The nanobody covered a largely helical face of glutaredoxin-1, formed by the C-terminal helix, the edge of a neighbouring strand and part of a helix near the N-terminus. All structures here were computed, and each effect on binding reflects how a prediction model rated the interface rather than a measurement.

Target sequence: MTITIYGRDNCSYCKRAVELAKQLKGHGYGDYEYIDITSAGINKETLSNLVGKPVDTIPQIFIHGEHIGGYTEFAALVSTL

Starting nanobody: QVQLVESGGGSVQAGGSLRLSCAASGSTYRIFAFGWFRQAPGKEREGVAALLTKSRYTYYANSVKGRFTVSLDNAKNTVYLQMNSLKPEDTALYYCAAVARRYYSDDPDDVAIYWGQGTQVTVSA

Structure prediction before any mutation:
Amino acid sequence: MTITIYGRDNCSYCKRAVELAKQLKGHGYGDYEYIDITSAGINKETLSNLVGKPVDTIPQIFIHGEHIGGYTEFAALVSTL
Amino acid sequence: QVQLVESGGGSVQAGGSLRLSCAASGSTYRIFAFGWFRQAPGKEREGVAALLTKSRYTYYANSVKGRFTVSLDNAKNTVYLQMNSLKPEDTALYYCAAVARRYYSDDPDDVAIYWGQGTQVTVSA
């Protein structure tokens, strides 16, 4: 499982998503990558283009290059593992 | 609240196939993920497959990858587990689970997992 999290500083749900990804790594599910959208110069329009639809929230999570949603969808997946 | 009813369990010889169904009812629009779990006697419950309802992303445990397929029929609010090339070690009580946001909550931490009662799958050598 290859996890990519788009988020930023001062974002509680982004921090929580990273904590879930660390938990999965500790249980052998694989590594994660965190992309700080501010540092990467990714604005809302660019993030929406990456997702393939308009998005208003962070984090946005991809697994193996496939967009799965935001924090809620990621937490739901983790609960089923 | 969400209620889940599993069906389709039974006995089959090794190499056979079964299709489990899990019908969801109640506040099903709040379901973000379905999971299939199994528990053999004397063992801990283990996750075998998961499906995210929006993206349709699927996950499989290594022990079942390539043999089991999870799918969702949104019109019927029913998730399926197609189990092919069954082995005796697949013998277990199989549970459907749904992860849903609690009623009237937008807090991502306020999700709950709902369980079915389970359906027995027995695979003889």

Numbering runs sequentially along each chain, not by an antibody scheme. Edited residues are always the nanobody's, and the starting design served as the first lead.

Trial 1 combined Tyr57→Leu in CDR2 with Asp107→Glu and Pro108→Tyr in CDR3. Tyr57 lay against the target's Ile63, Ile68 and Leu77, while Pro108 rested on target Tyr13, which Asp107 only grazed. Predicted affinity fell sharply, and the nanobody could not be placed reliably. Leucine may cover that hydrophobic patch less well than a ring, though the CDR3 edits could also be responsible.

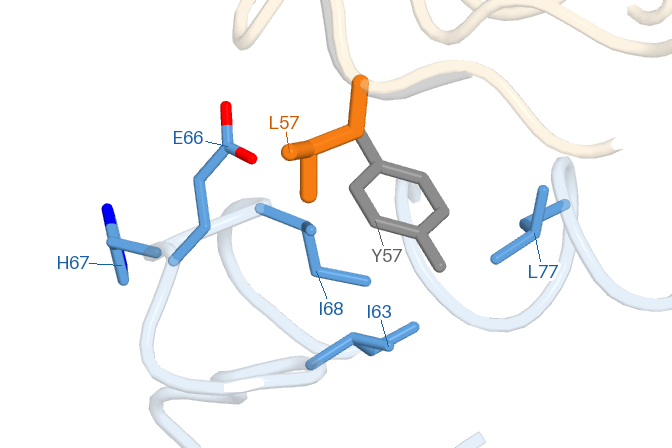
Tyr57→Leu laid onto the earlier pose near target Ile63, Ile68 and Leu77, with the old side chain gray, the new one orange and target residues blue. Each close-up shows one of several predicted models, with close polar atoms joined by dashes; only those that persist from model to model count as bonds in the text.

Trial 2 paired Phe32→Thr in CDR1 with Pro108→Glu, replacing the residues that met the target's Thr72 and Tyr13, respectively. The variant ranked far worse. No dependable pose emerged, perhaps because both edits traded a nonpolar ring for a polar side chain.

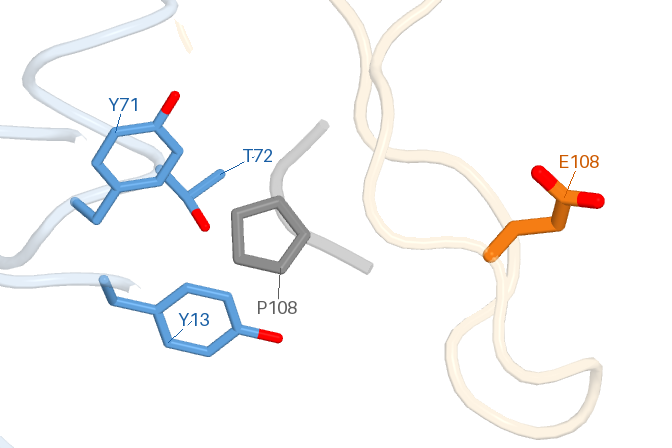
Pro108→Glu laid onto the earlier pose near target Tyr13, Tyr71 and Thr72.

In trial 3, the edits were Tyr59→Ser in CDR2 and Val99→Asp in CDR3. Tyr59 had spanned the target's Met1, Tyr29 and Leu81, and Val99 sat on target Ala76. The modelled interaction became much weaker, leaving the pose uncertain. Serine probably lacks the reach, and aspartate would face a methyl group that cannot offset its charge.

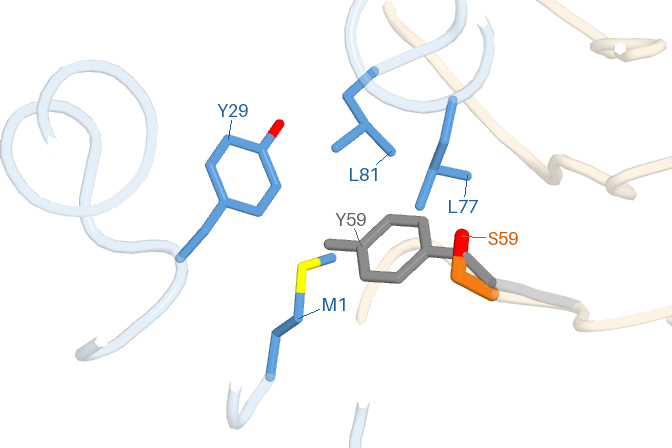
Tyr59→Ser laid onto the earlier pose near target Met1, Tyr29 and Leu81.

Trial 4 brought together Ser55→Arg, Tyr59→Phe and Pro108→Ile. Ser55, in CDR2, touched target Ile68, while the other two lay against the target's Tyr29 patch and Tyr13. Predicted affinity dropped steeply, with no trustworthy placement. Position 59 lost only a hydroxyl, so the bulky arginine or the loss of proline's backbone constraint seem likelier causes.

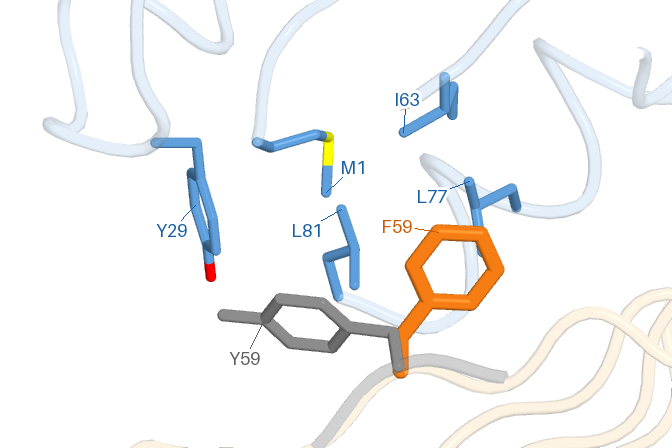
Tyr59→Phe laid onto the earlier pose near target Met1, Tyr29 and Leu81.

Trial 5 made two CDR3 edits, Asp107→Asn and Val111→Leu. Asp107 grazed target Tyr13, and Val111 had no lasting contact. This design ranked far better and became the current lead. Asn107 remained peripheral, but Leu111 reached the target's Ala75 and Ala76. Alanines leave room on a helix surface for a longer hydrophobic side chain, which plausibly explains the gain, although removing the charge at 107 may have contributed.

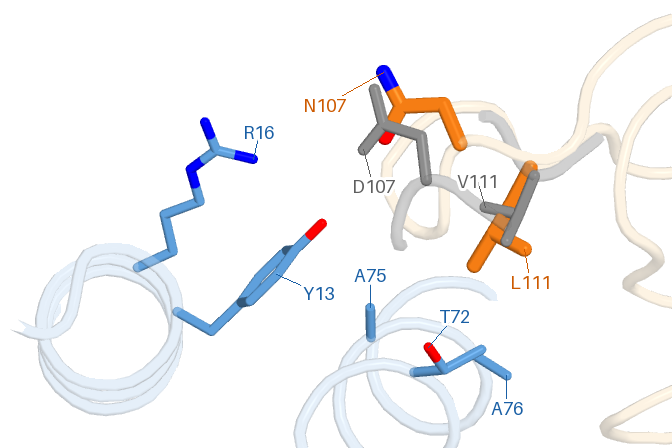
Val111→Leu and Asp107→Asn with target Tyr13, Ala75 and Ala76.

Trial 6 tested Tyr57→His with Ile113→Thr in CDR3. In the current lead, Tyr57 covered the target's Ile63, Glu66, Ile68 and Leu77, and Ile113 brushed target Ser79. The modelled interaction weakened greatly, and the pose was unreliable. Histidine's smaller, more polar ring probably suits this greasy patch poorly.

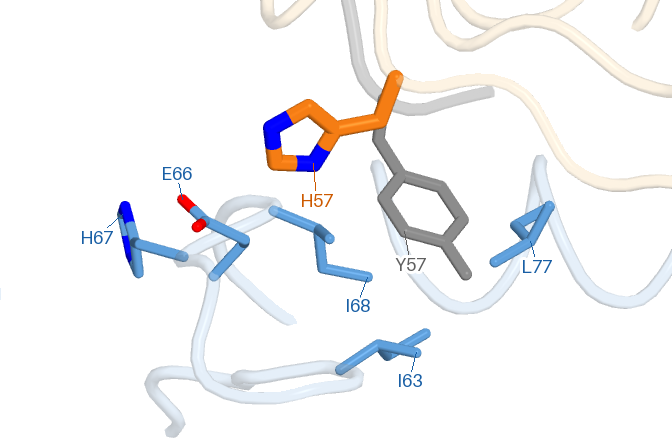
Tyr57→His with target Ile63, Glu66, Ile68 and Leu77.

Trial 7 changed neighbours in CDR3, Pro108→Gly and Asp109→Arg. The proline rested on target Tyr13, while the aspartate touched target Tyr71 and formed a salt bridge with target Arg16. Predicted affinity fell a long way, and no convincing pose remained. The charge reversal would set arginine against arginine, and glycine may have loosened the loop.

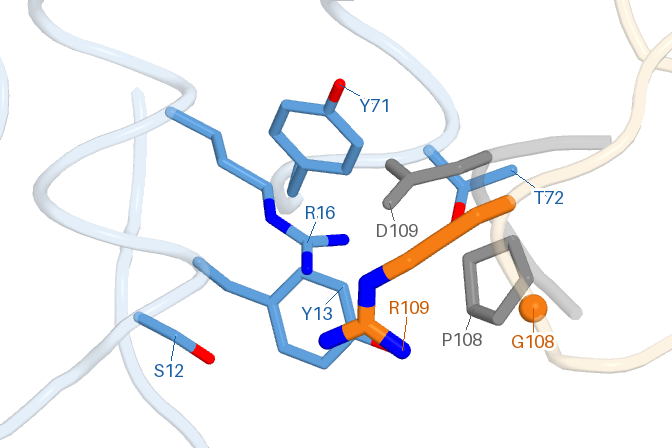
Asp109→Arg and Pro108→Gly laid onto the earlier pose near target Tyr13, Arg16 and Tyr71.

Trial 8 introduced Tyr57→Phe along with Tyr103→Asp and Ile113→Leu in CDR3. Tyr57 occupied the patch around target Ile68, Tyr103 made no steady contact, and Ile113 skimmed target Ser79. Predicted affinity rose, and all three edits passed into the current lead. Phe57 kept the tyrosine's partners, Asp103 stayed clear of the target, and Leu113 remained marginal. A ring without a hydroxyl may suit the nonpolar patch, but the contacts do not show which edit helped.

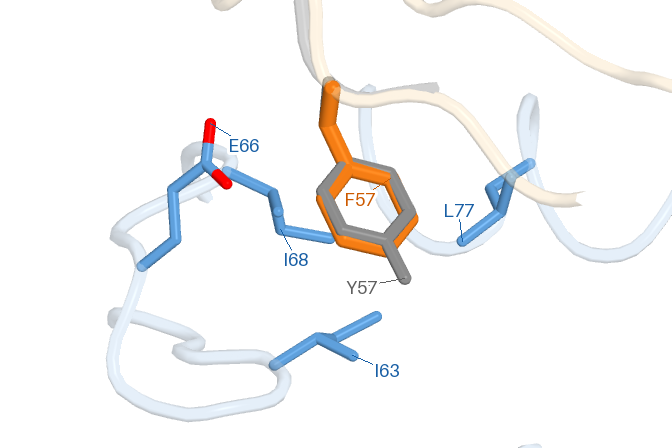
Tyr57→Phe with target Ile63, Glu66, Ile68 and Leu77.

Trial 9 joined Ala50→Tyr in CDR2 to Val99→Lys. Ala50 lightly touched the target's Leu77 and Thr80, and Val99 sat against its Ala76 and Ser79. The variant ranked much worse and could not be positioned with confidence. Both residues closely faced the helix, so larger side chains probably crowded it, with lysine also bringing an unpaired charge.

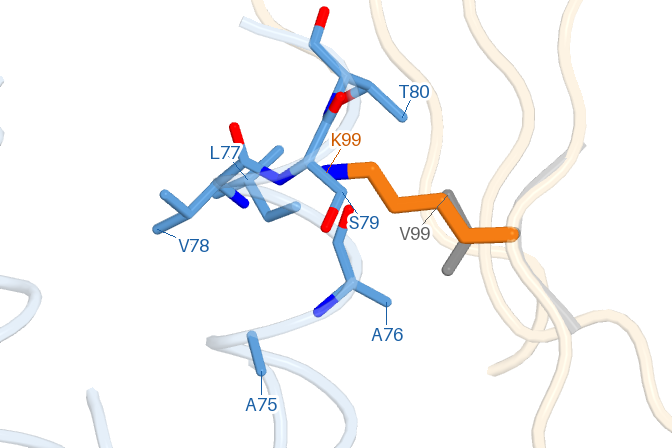
Val99→Lys laid onto the earlier pose near target Ala76, Ser79 and Thr80.

Trial 10 stayed within CDR2, with Leu52→Ile and Ser55→Gly. Both original residues touched target Ile68, and Leu52 also met target Leu77. The modelled interaction got far weaker. Ile52 kept those partners and added target Glu73, whereas Gly55 lost contact. That small loss hardly explains so large a drop, and altered backbone preferences in the loop may have mattered.

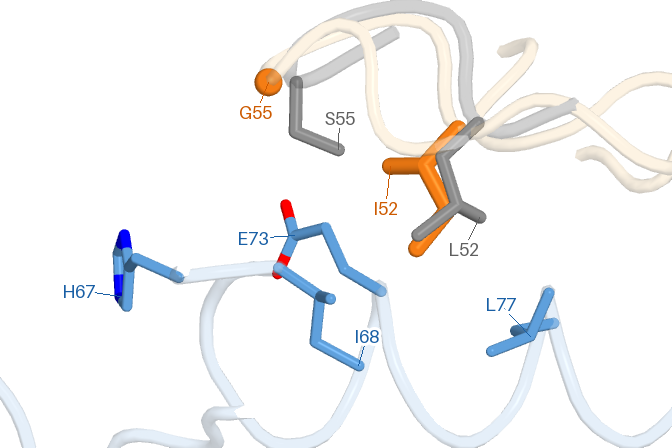
Leu52→Ile and Ser55→Gly with target Ile68, Glu73 and Leu77.

In trial 11, Phe57→Tyr accompanied Asp109→Leu. Phe57 lay on the patch around target Ile68, and Asp109 paired with target Arg16. Predicted affinity fell heavily. The nanobody shifted, taking Tyr57 off the target and bringing Leu109 against target Leu81. Since earlier leads had accommodated Tyr57, the lost salt bridge is the stronger suspect.

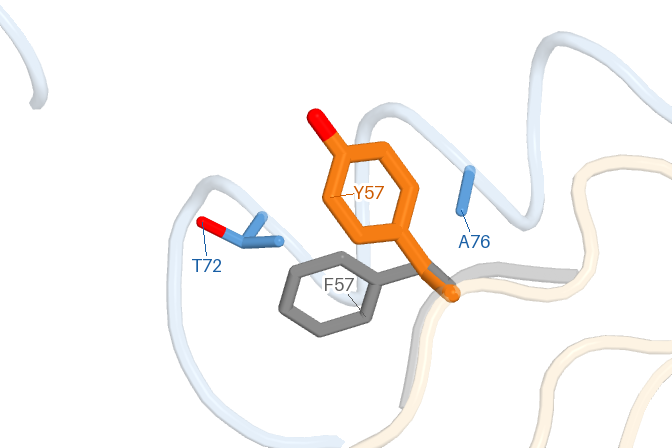
Phe57→Tyr, with the old binder laid onto the new pose, near target Thr72 and Ala76.

Trial 12 comprised Tyr59→Leu, Asp109→Leu and Leu113→Asn. The old residues had engaged the target's Met1, Tyr29 and Leu81, bridged to its Arg16, and grazed its Ser79, respectively. The design ranked far below the current lead. Leu59 kept Met1 and Leu81 but missed Tyr29, Leu109 settled on target Tyr13, Tyr71 and Thr72, and Asn113 stayed marginal. The nanobody's framework Phe37 gained target Leu81, while its Ser55 left target Ile68. The new packing apparently could not replace the charge pair and aromatic contact.

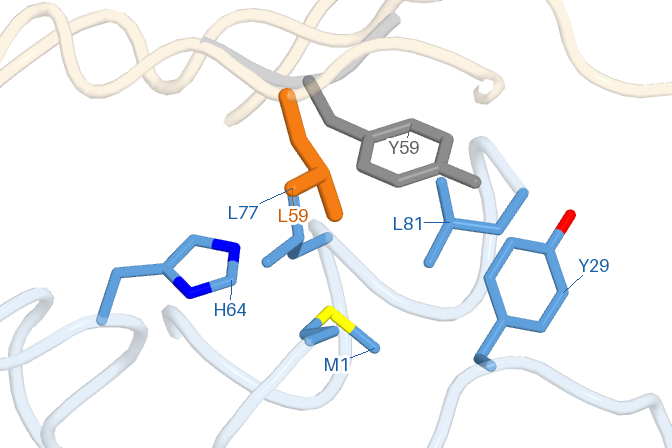
Tyr59→Leu with target Met1, Tyr29 and Leu81.

Trial 13 paired Thr28→Gly in CDR1 with Lys54→Arg in CDR2. Thr28 had no persistent contact, and Lys54 lay near the target's Lys53, another positive charge. The modelled interaction got stronger, making this the current lead. Neither new residue steadily touched the target, but the close approach of like charges disappeared. In CDR3, Pro108 gained target Tyr71, Leu111 exchanged target Ala75 for Thr72, and Val99 left target Ser79. Reduced repulsion or a small resettling of the loops could account for the gain.

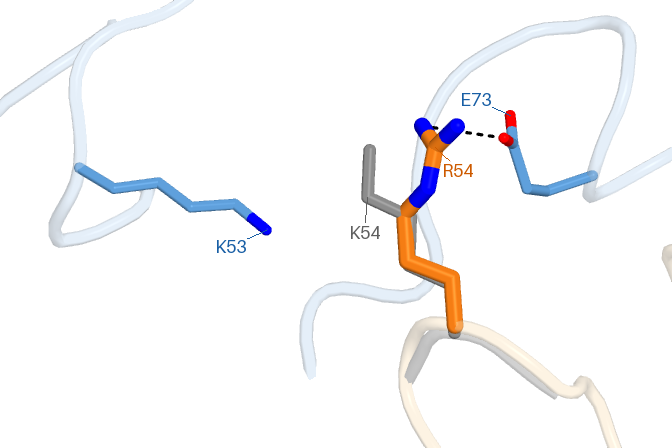
Lys54→Arg with target Lys53 and Glu73.

Trial 14 combined Phe32→Ile and Leu52→Trp. Phe32 leaned on target Thr72, and Leu52 nestled among the target's Ile68, Glu73 and Leu77. Predicted affinity dropped sharply, with no reliable pose. Tryptophan was probably too large for that space, and isoleucine may not reproduce the flat face of the ring at 32.

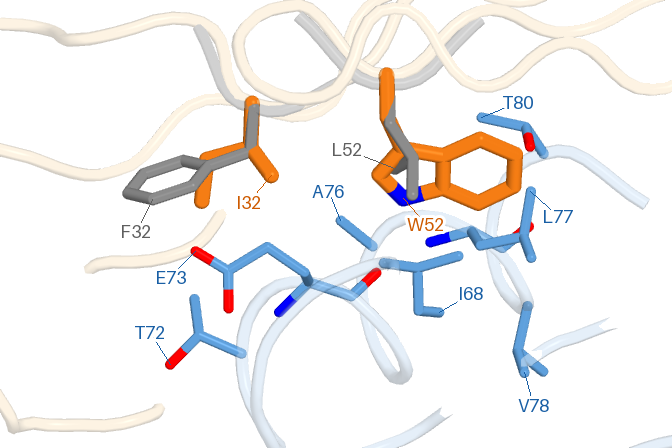
Leu52→Trp and Phe32→Ile laid onto the earlier pose near target Ile68, Thr72, Glu73 and Leu77.

Trial 15 made Phe32→Tyr together with Asp103→Glu and Ala112→Tyr in CDR3. Of the old residues, only Phe32 touched the target, at Thr72. The ranking was essentially unchanged, and the current lead was retained. Tyr32 preserved the contact while the other two stayed away from the target, suggesting that either ring serves at 32.

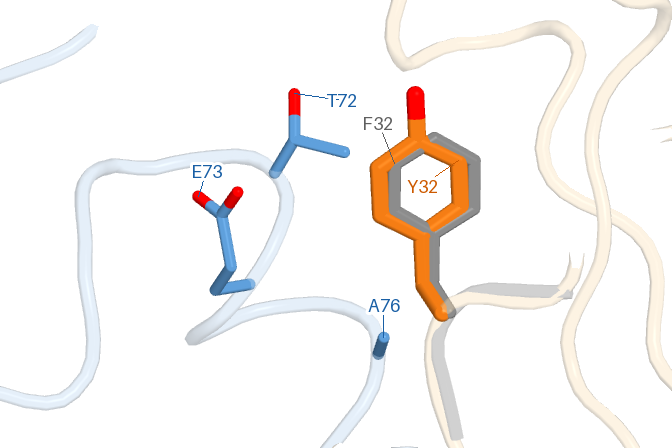
Phe32→Tyr with target Thr72, Glu73 and Ala76.

Trial 16 tested Phe57→Pro and Pro108→Ile. Phe57 covered the patch around target Ile68, and Pro108 lay on the target's Tyr13 and Tyr71. The modelled interaction became far weaker, and the placement was doubtful. Proline at 57 would remove the broad aromatic surface and might distort the backbone, making the isoleucine's share hard to judge.

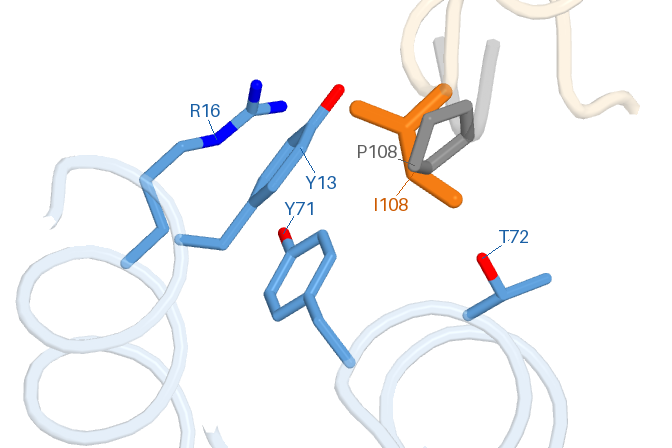
Pro108→Ile with target Tyr13, Tyr71 and Thr72.

Trial 17 grouped Phe32→Tyr, Ala50→Ser and Pro108→His. Phe32 met target Thr72, Ala50 brushed target Leu77 and Thr80, and Pro108 contacted target Tyr13 and Tyr71. Predicted affinity held about level, so the edits were not kept. Tyr32 stayed on Thr72, Ser50 hydrogen-bonded to Thr80, including its backbone, and His108 retained both tyrosines while hydrogen-bonding to Thr72. The new bonds may only have repaid the cost of taking polar groups out of water. Evidently, proline was not indispensable at 108.

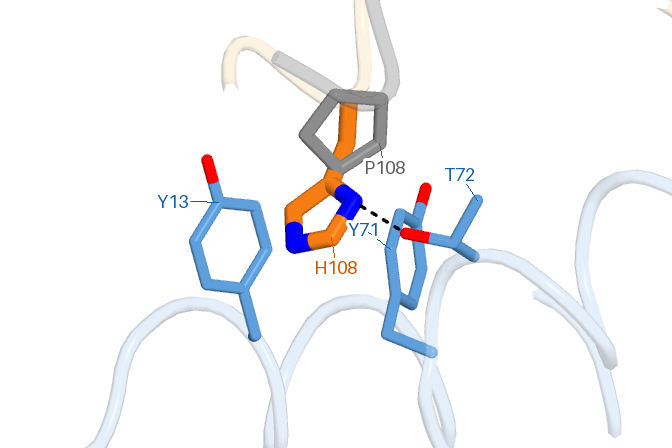
Pro108→His with target Tyr13, Tyr71 and Thr72.

Trial 18 paired Val99→Ile, at the contact with target Ala76, with Pro108→Leu, beside the target's Tyr13 and Tyr71. The variant ranked far worse and had no dependable pose. Even an extra carbon may crowd position 99, or leucine may fit against the tyrosines less well than the compact rings of proline and histidine.

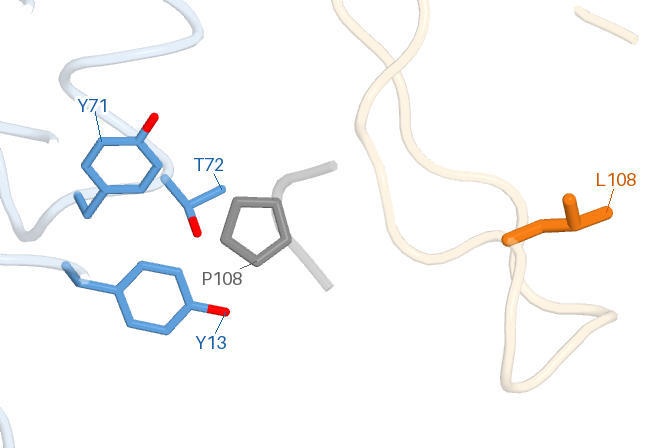
Pro108→Leu laid onto the earlier pose near target Tyr13, Tyr71 and Thr72.

The best design overall came from trial 13 and carried Thr28→Gly, Lys54→Arg, Tyr57→Phe, Tyr103→Asp, Asp107→Asn, Val111→Leu and Ile113→Leu. It ranked far better than the start, and its interface was confidently predicted.

Final nanobody: QVQLVESGGGSVQAGGSLRLSCAASGSGYRIFAFGWFRQAPGKEREGVAALLTRSRFTYYANSVKGRFTVSLDNAKNTVYLQMNSLKPEDTALYYCAAVARRDYSDNPDDLALYWGQGTQVTVSA

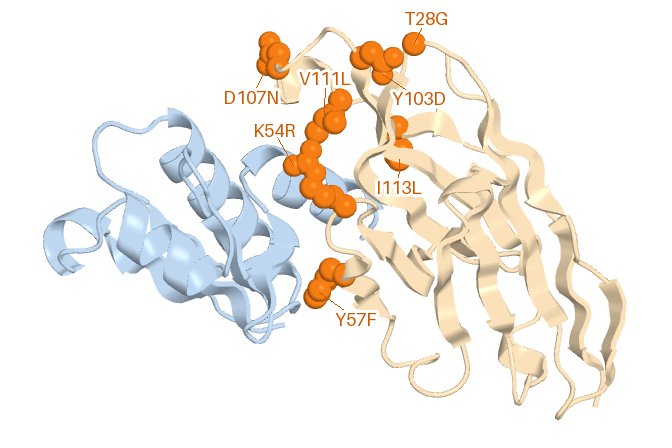
The final complex, with the target pale blue, the nanobody pale orange and side chains that differ from the start as orange spheres.

The predictions favor closely fitted hydrophobic coverage of this target, with a charge pair at one side. Because edits always came in groups, the preferences at single positions remain inferences. In CDR2, they favor Leu52 and Ser55 against target Ile68, phenylalanine or tyrosine at 57 over target Ile63, Ile68 and Leu77, and Tyr59 across target Met1, Tyr29 and Leu81. Along the target's C-terminal helix, they favor an aromatic ring at nanobody position 32 on Thr72, compact Ala33 and Val99 on Ala76, Phe37 on Thr80, a small residue at 50, and leucine at 111 to reach Thr72 and Ala76. The target's Tyr13 and Tyr71 accepted proline or histidine at 108, and its Arg16 was best served by Asp109.

Conversely, the predictions argue against extra bulk at 50, 52 or 99, charge at 99, smaller or more polar replacements for the aromatic side chains, loss of the acid at 109, and possibly a lysine close to target Lys53. Added hydrogen bonds brought no clear predicted advantage, whereas the largest predicted gain came with a hydrophobic side chain newly reaching the helix.